The surface covered by this nanobody is formed by two helical stretches and a short loop of a transcriptional regulator from Pseudomonadota. All structures and binding outcomes here are computed by a predictive model, and none comes from an experiment.

Target sequence: MKLEEAAKQLEALGNPTRLAIYRILIRHGKDGCPVGEIRKKLDIPASTLSHHIGKLVNAGLITQERDSRSLFCKADLTNMDTLMTFLARNCCAEESCFQIAS

Starting nanobody: EVQLVESGGGLVQAGGFLRLSCELRGSTLRNVPVAWFRQAPGKEREFVAGMGIETVYAEFVKGRFTISRDNAKSTVYLQMSSLKPEDTAIYFCARFLPGMTDFEEKFALYWGRGTQVTVSS

Backbone model:
Amino acid sequence: MKLEEAAKQLEALGNPTRLAIYRILIRHGKDGCPVGEIRKKLDIPASTLSHHIGKLVNAGLITQERDSRSLFCKADLTNMDTLMTFLARNCCAEESCFQIAS
Amino acid sequence: EVQLVESGGGLVQAGGFLRLSCELRGSTLRNVPVAWFRQAPGKEREFVAGMGIETVYAEFVKGRFTISRDNAKSTVYLQMSSLKPEDTAIYFCARFLPGMTDFEEKFALYWGRGTQVTVSS
């Protein structure tokens, strides 16, 4: 992951509404959560939710898919793992980082 | 890329023991939750044991299996003892997001291909 990609993802999460959406989706794992349920939990207008979902999708943090009569959002857990690894790289020099060049 | 490779499966007599290994390649094991699951023929895959912040065992396992890890080797083990024919299954390891406390399948990021354990009567 490059610095620019990580910054884009962190910027997308740097909004209270988008962070709340993301935390809801994390709790659903790969099953995802219907958009209607997200709206109900956050108690916000549908257009506002759609706007924020769009920003999270554009940053690569979540995906959308349709299942029969419902639109589902899912957190991209593999992408989050990559971001967390990027942020933690070159830390813990006394343990896993002994071989990391400065 | 992250790969999980299980080994140590095989055929064993009832009452016997086996040690399964799960090697994480392309990732450190440090601070990463890992769990074992199993799938018997005609059944759904079920949780066996997990190790993260805390160690958790499925109710049916209590006292017979022990999960452990070796961070230097990036390997998680499942020490199986007092094996029964009903323990016959494909055993899978799965890696979870750092900080995850629930070992449900929907939270698993990476899966191994599994290792077969067969317990004869």

Residues are numbered sequentially along each chain, without an antibody numbering scheme. Every swap is in the binder, and each design is built from and compared with the best design so far.

What does p.Arg30Lys do in CDR1? The starting nanobody has no reliable pose, so its Arg30 has no known partner. The swap is predicted to be neutral and is not kept. The positive charge is conserved, and the pose stays uncertain.

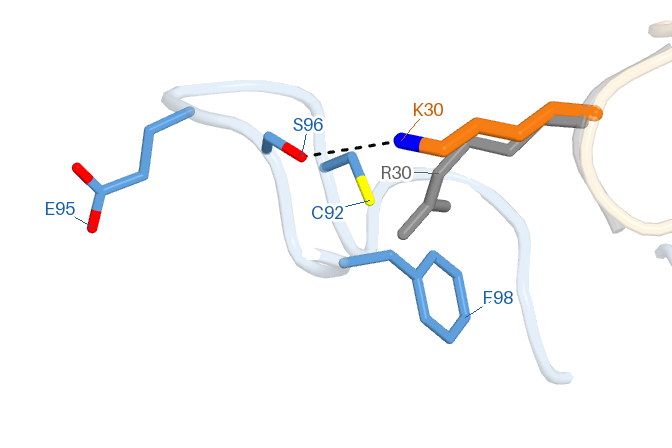
The p.Arg30Lys site near target Cys92, Glu95, Ser96 and Phe98, with the old side chain gray, the new one orange and target residues blue. Throughout, dashed lines are the polar contacts of just the one model drawn; the description keeps to bonds found in a majority of the models.

How does p.Ala108Ser fare in CDR3, where Ala108 likewise has no assignable contacts? It is predicted to boost binding and is carried forward. A pose emerges in which Ser108 hydrogen-bonds to target Lys30 through both backbone and side chain. The added hydroxyl may help settle CDR3 against the target's loop.

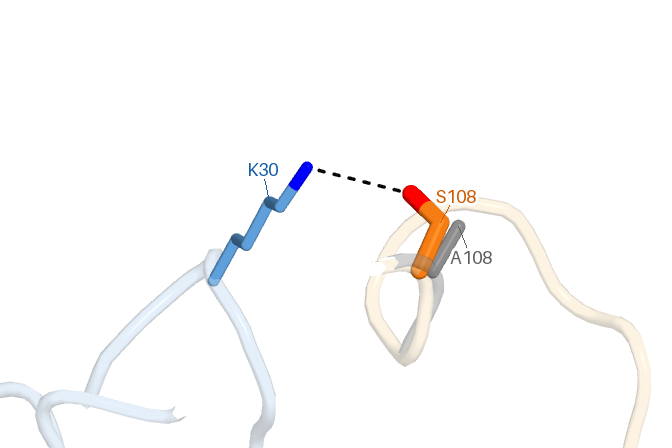
The p.Ala108Ser swap beside target Lys30.

What follows from p.Leu97Asp? In CDR3, Leu97 rests against target Met80, Asp81 and Met84. The predicted effect is very harmful, and the leucine stays. The variant cannot be placed with confidence, probably because aspartate removes hydrophobic contact with the methionines and brings a negative charge next to target Asp81.

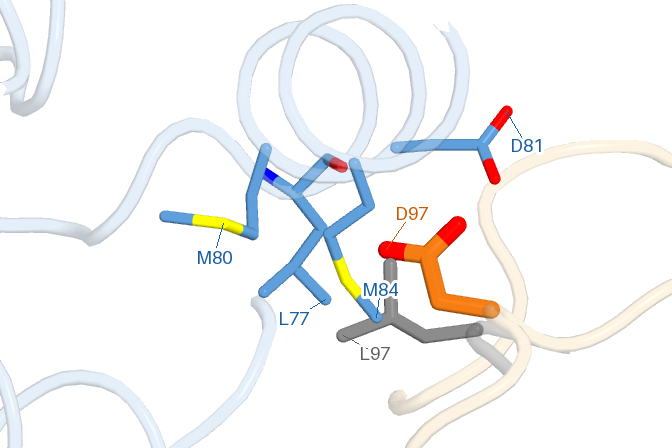
The p.Leu97Asp variant overlaid on the earlier pose, with target Leu77, Met80, Asp81 and Met84.

How does CDR3 take p.Met100Trp + p.Lys106Arg + p.Leu109Ile? Met100 has no consistent partner, Lys106 makes a backbone-to-backbone hydrogen bond with target Lys30 and lies against target Asp31, and Leu109 touches target Leu77 and Asp81. The set is predicted to be helpful, and all three are kept. Trp100 reaches target Ile26, Arg106 retains the lysine's contacts, and Ile109 sits on target Leu77 and Thr78. Binder Tyr110 also gains a hydrogen bond to target Asp81. Extra hydrophobic packing may contribute, though no single swap can be credited.

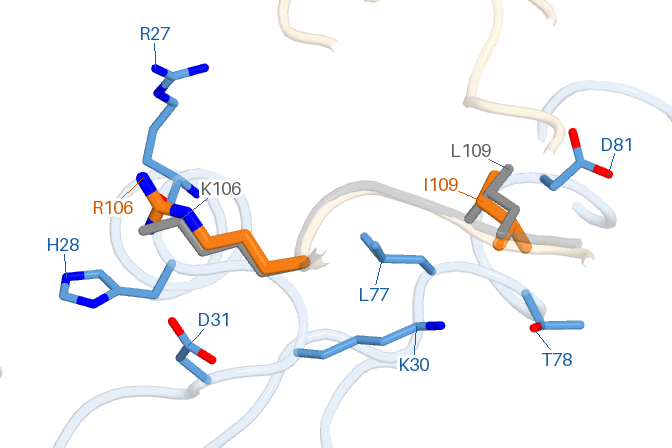
The p.Lys106Arg and p.Leu109Ile swaps with target Lys30, Asp31, Leu77, Thr78 and Asp81.

What about p.Val56Thr + p.Trp100Asn + p.Asp102Arg? Val56 in CDR2 makes no regular contact, while in CDR3 Trp100 touches target Ile26 and Asp102 forms a salt bridge with target Arg27. This design is predicted to diminish binding and is dropped. None of the new residues holds a contact. Losing the aromatic packing, reversing the charge opposite an arginine, or both could be responsible.

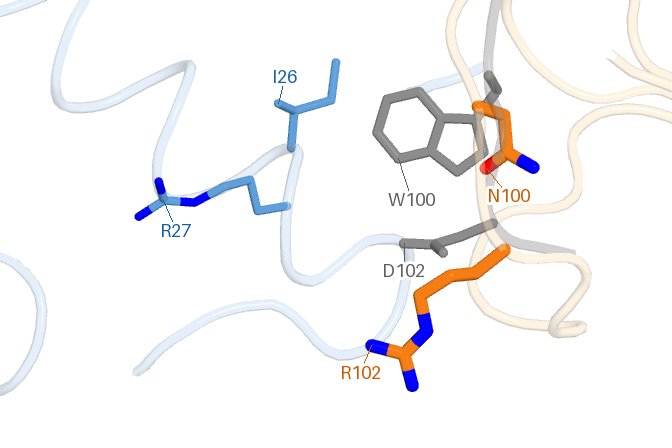
The p.Trp100Asn and p.Asp102Arg swaps with target Ile26 and Arg27.

Where does p.Asn31Arg + p.Arg106Lys + p.Ser108Ala lead? Asn31 in CDR1 has no stable partner, Arg106 meets target Lys30 and Asp31, and Ser108 hydrogen-bonds to that same lysine. The combination is predicted to be harmless but brings no gain, so it is not adopted. Arg31 finds no partner, and only the serine's side-chain bond is lost at these sites. Both backbone bonds to target Lys30 survive, suggesting that the hydroxyl is dispensable in this setting.

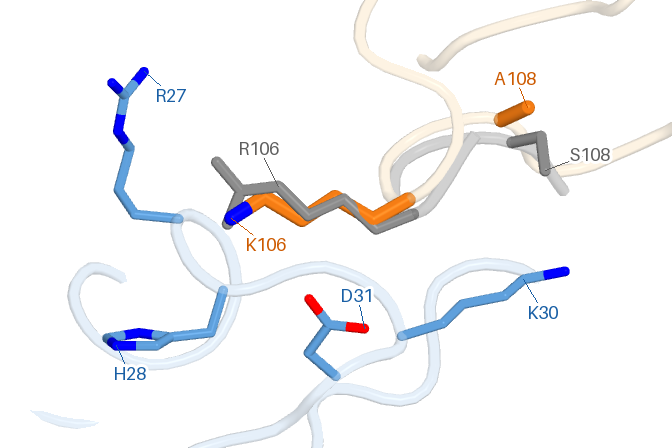
The p.Arg106Lys and p.Ser108Ala swaps beside target Arg27, His28, Lys30 and Asp31.

What happens with p.Tyr110Leu? This CDR3 tyrosine leans on target Thr78 and hydrogen-bonds to target Asp81. Predicted binding diminishes sharply, so the tyrosine remains. No dependable pose is found. Leucine offers neither a flat ring nor a hydroxyl, and either loss could matter.

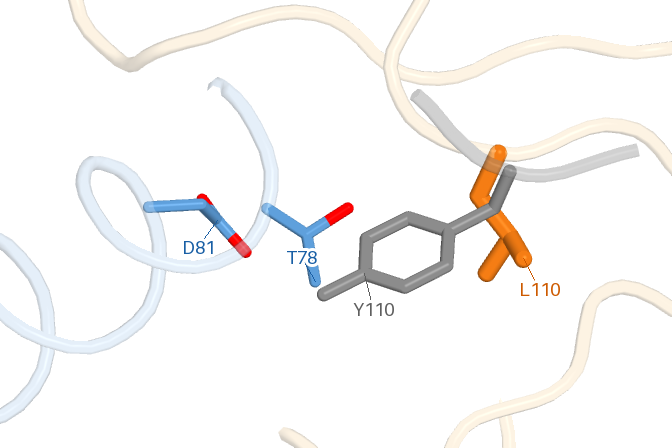
The p.Tyr110Leu swap with target Thr78 and Asp81.

How does CDR1 respond to p.Ser27Gly + p.Thr28Trp + p.Leu29Ile? None of the three old residues touches the target consistently. A boost in binding is predicted, and this becomes the best design so far. Trp28 lies against target Met84 and Ala88, Gly27 grazes target Thr85, and Ile29 has no regular contact. The large indole plausibly covers exposed hydrophobic surface on the helix, although its effect is not separated from the others.

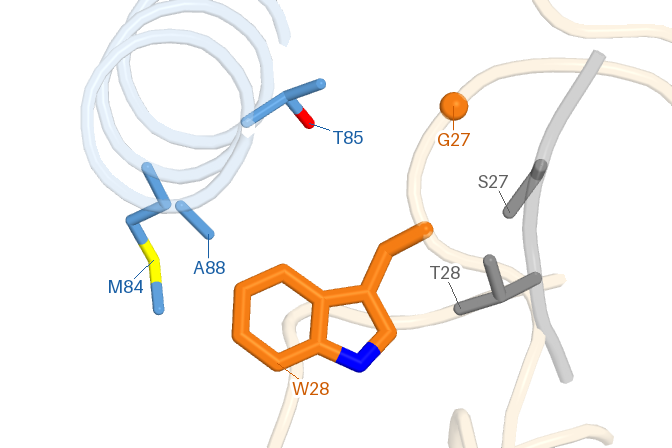
The p.Thr28Trp and p.Ser27Gly swaps, with the old binder overlaid on the new pose, near target Met84, Thr85 and Ala88.

What does p.Pro33Ala do, at a CDR1 position with no lasting target contact? It is predicted to be helpful and is retained. Ala33 has no partner either, but other contacts rearrange. Binder Ile29 now meets target Thr85, and binder Arg95 packs against target Asp81 and hydrogen-bonds to Thr85. Meanwhile Trp28 leaves target Ala88, and Tyr110 loses target Thr78 and Asp81. The benefit seems indirect, perhaps because removing proline's ring lets the loops settle differently.

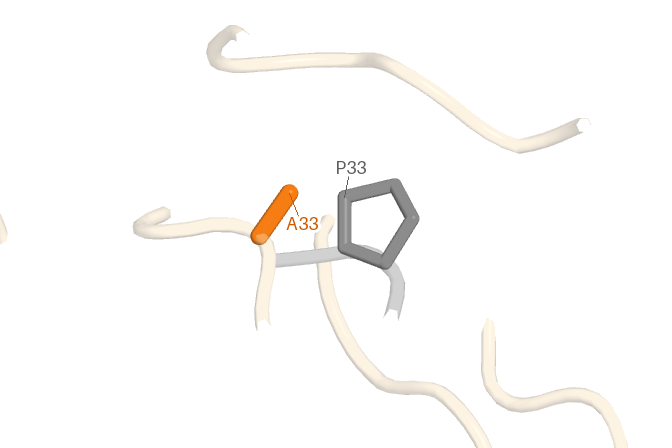
The p.Pro33Ala site, with no target residue near enough to draw.

What comes of p.Arg30Ser + p.Asn31Val + p.Ile109Leu? The two CDR1 residues have no fixed partners, while Ile109 sits on target Leu77, Thr78 and Asp81. The design is predicted to be very harmful and is discarded. Leu109 keeps the same neighbors, Ser30 brushes target Phe98, and Val31 finds nothing. Binder Ile29 loses target Thr85, but Asp102 regains its salt bridge to target Arg27 and Tyr110 returns to target Thr78. These mixed changes do not explain so large a drop.

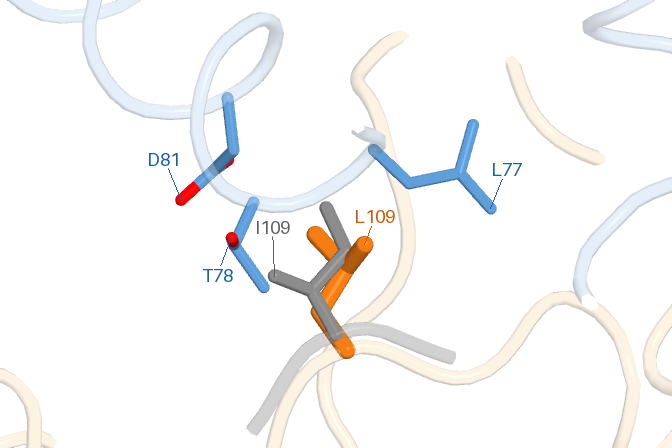
The p.Ile109Leu swap with target Leu77, Thr78 and Asp81.

And p.Arg30Pro + p.Ile53Arg + p.Arg95Lys? Arg30 in CDR1 and Ile53 in CDR2 make no regular contacts. In CDR3, Arg95 packs and forms a salt bridge with target Asp81, and hydrogen-bonds to target Thr85. Together the swaps are predicted to boost binding, and all are carried forward. Lys95 keeps only the salt bridge, Pro30 and Arg53 have no partners, and Tyr110 again touches target Thr78. Proline might stiffen CDR1 in a useful shape, but the contacts leave the gain unexplained.

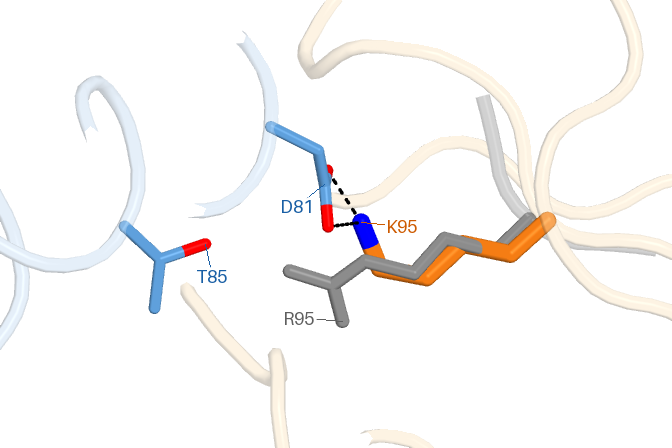
The p.Arg95Lys swap with target Asp81 and Thr85.

What is the effect of p.Gly26Ile + p.Ile29Leu + p.Glu105Asp? In CDR1, Gly26 skims target Arg89 and Ile29 now rests on target Thr85, Ala88 and Arg89, while Glu105 in CDR3 just reaches target Lys30. Binding is predicted to diminish greatly, and the set is rejected. The binder shifts, Ile26 and Leu29 hold no contacts, and Arg106 loses a hydrogen bond to the backbone of target Arg27. Asp105 still grazes the lysine. Added bulk at 26 or altered branching at 29 may unseat CDR1.

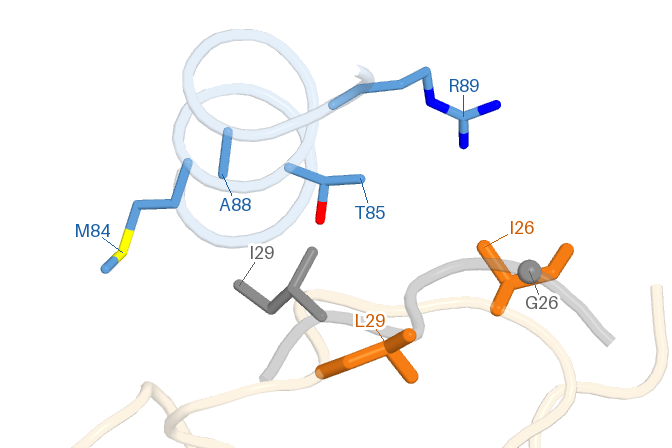
The p.Ile29Leu and p.Gly26Ile swaps with target Met84, Thr85, Ala88 and Arg89.

How does p.Gly26Glu + p.Lys95Glu + p.Ile109Tyr turn out? Gly26 lightly touches target Arg89, Lys95 pairs with target Asp81, and Ile109 covers target Leu77, Thr78 and Asp81. The prediction is strongly harmful, and nothing is kept. The complex has no trustworthy pose. Glu95 would turn an attraction into a repulsion and tyrosine may crowd the isoleucine's site, though any of the three could contribute.

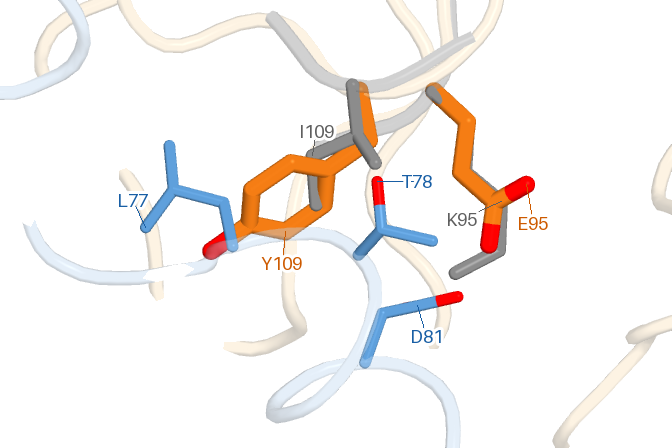
The p.Ile109Tyr and p.Lys95Glu swaps overlaid on the earlier pose, with target Leu77, Thr78 and Asp81.

What does p.Pro30Ser + p.Arg106Lys + p.Ile109Leu bring? Pro30 has no partner and Ile109 sits on target Leu77, Thr78 and Asp81. Arg106 bonds to the backbones of target Arg27 and Lys30 and lies against Asp31. These swaps are predicted to diminish binding severely and are set aside. Leu109 keeps its neighbors, but Lys106 lacks the bond to target Arg27. The pose moves: Ser30 grazes target Cys97 and Phe98, Asn31 meets target Phe98, and Ile29 leaves target Thr85 and Ala88. Ser30 and Leu109 have now shared two large predicted losses, so either may be unfavorable.

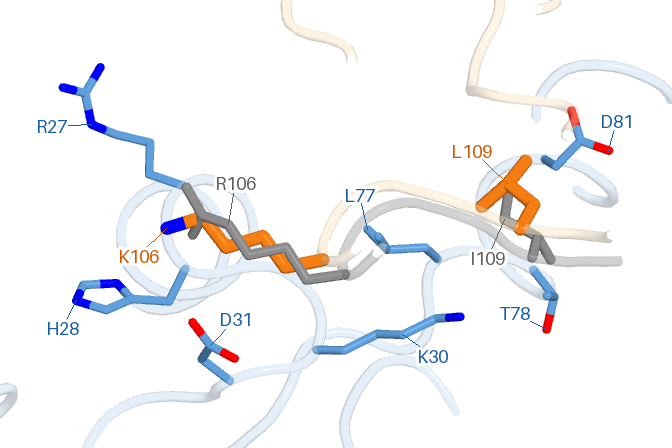
The p.Arg106Lys and p.Ile109Leu swaps with target Arg27, Lys30, Asp31, Leu77, Thr78 and Asp81.

What about p.Ile29Thr alone, where the isoleucine touches target Thr85, Ala88 and Arg89? Predicted binding is essentially unchanged, and Ile29 stays. Threonine keeps the first two contacts but not the third, and binder Tyr110 loses target Thr78. Like isoleucine and unlike leucine, threonine branches at its beta carbon, so shape may count for more here than hydrophobicity.

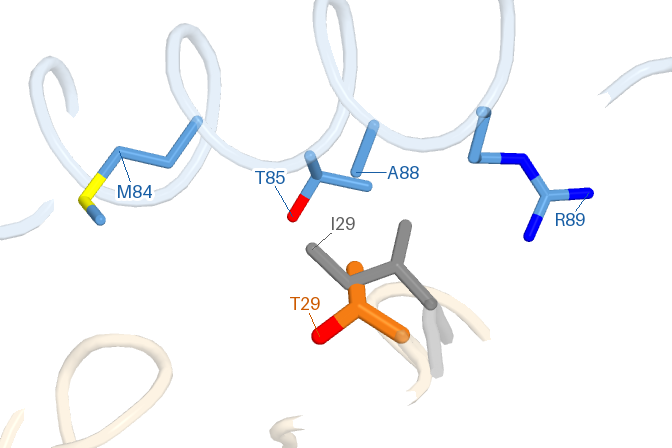
The p.Ile29Thr swap with target Met84, Thr85, Ala88 and Arg89.

How does p.Gly26Thr + p.Gly27Pro + p.Phe96Tyr compare? Both CDR1 glycines skim target Arg89, Gly27 also brushes Thr85, and Phe96 in CDR3 just touches target Asp81. The design is predicted to be harmful and is not pursued. Pro27 packs against target Thr85 and Arg89, Thr26 has no partner, and Tyr96 still only grazes Asp81. The new packing may not repay the loss of backbone freedom that the glycines provide.

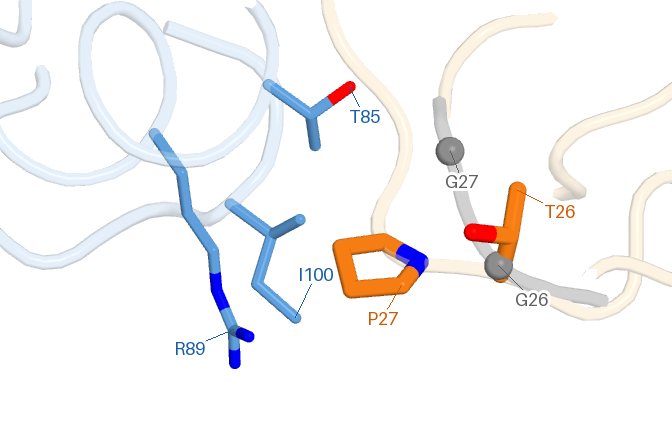
The p.Gly27Pro and p.Gly26Thr swaps, with the old binder overlaid on the new pose, near target Thr85, Arg89 and Ile100.

What results from p.Phe96Lys + p.Phe107Val + p.Ser108Trp in CDR3? Phe96 brushes target Asp81, Phe107 lies on target Arg27 and Gly29, and Ser108 hydrogen-bonds to target Lys30. A steep fall in binding is predicted, so the old residues remain. No convincing pose forms. Valine may be too short to replace the ring, and tryptophan too bulky where serine and alanine both fit, while the lysine's role is unresolved.

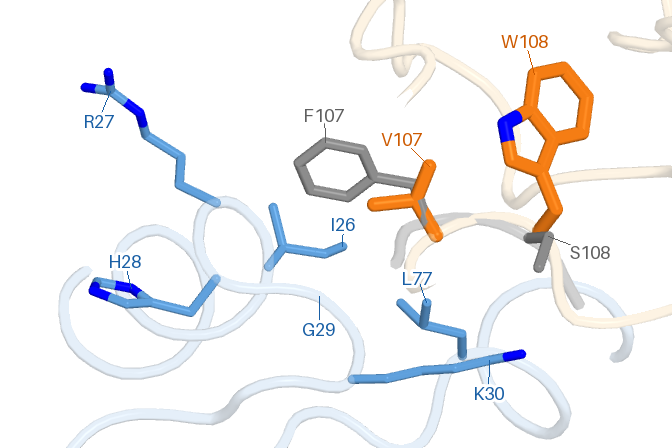
The p.Phe107Val and p.Ser108Trp swaps overlaid on the earlier pose, with target Ile26 through Lys30 and Leu77.

What does p.Glu105Gln + p.Arg106Glu + p.Tyr110Arg do to CDR3? Glu105 grazes target Lys30, Arg106 engages target Arg27, Lys30 and Asp31, and Tyr110 rests on target Thr78. The swaps are predicted to be highly harmful and are left out. The binder cannot be positioned reliably. Glu106 would put a negative charge beside target Asp31, and Arg110 removes an aromatic ring, either of which could disrupt the interface.

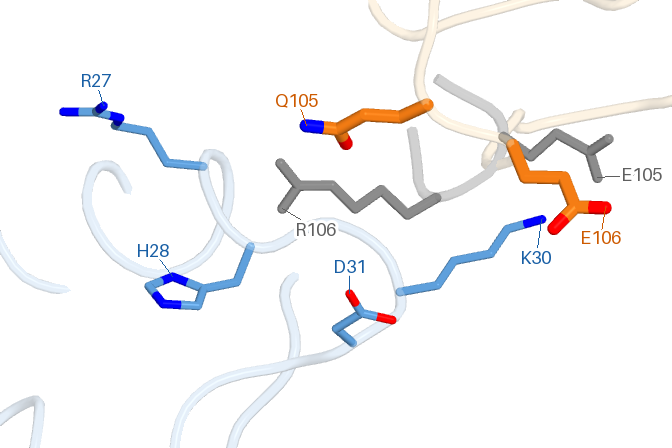
The p.Arg106Glu and p.Glu105Gln swaps overlaid on the earlier pose, with target Arg27, His28, Lys30 and Asp31.

The best design overall is the one completed by p.Arg30Pro + p.Ile53Arg + p.Arg95Lys. It has a confidently modelled interface and is predicted to bind far better than the starting nanobody.

Final sequence: EVQLVESGGGLVQAGGFLRLSCELRGGWIPNVAVAWFRQAPGKEREFVAGMGRETVYAEFVKGRFTISRDNAKSTVYLQMSSLKPEDTAIYFCAKFLPGWTDFEERFSIYWGRGTQVTVSS

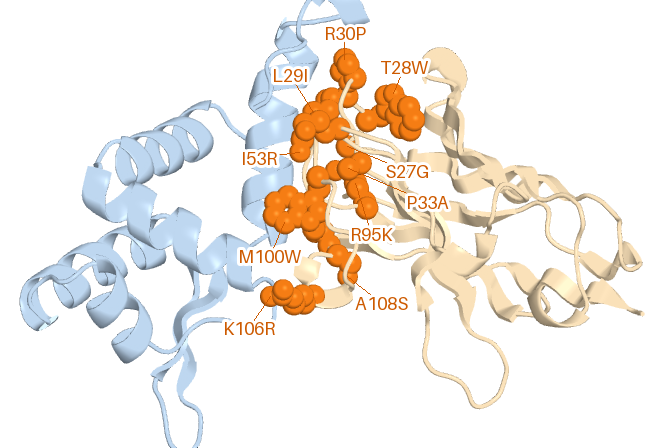
The whole final complex, with the target pale blue, the binder pale orange and side chains that differ from the start as orange spheres.

Against this target, the predictions favor a CDR3 that spans the loop and its neighboring helices. At the loop, binder positions 106 and 108 make backbone bonds to target Lys30. Position 106 suits a positive side chain beside target Asp31, with arginine also reaching the backbone of target Arg27, and 108 suits a small one. Between them, Phe107 lays its ring on target Arg27 and Gly29.

On the helices, the predictions favor hydrophobic Leu97 against target Ile26, Met80 and Asp81, with Pro98 on target Met84. They also favor a positive residue at 95 opposite target Asp81, isoleucine at 109 over target Leu77 and Thr78, and tyrosine at 110. CDR1 extends the interface through a backbone bond from Trp28 to target Arg89 and a beta-branched residue at 29 on target Thr85 and Ala88. It appears to do best with glycines at 26 and 27 and alanine in place of proline at 33.

The clearest things to avoid, each predicted to be very harmful alone, are aspartate at 97 and leucine at 110. With less certainty, because they came in groups, the predictions also disfavor acidic residues at 95 or 106, large aromatics at 108 or 109, shrinking Phe107, replacing the CDR1 glycines, and pairing Ser30 with Leu109.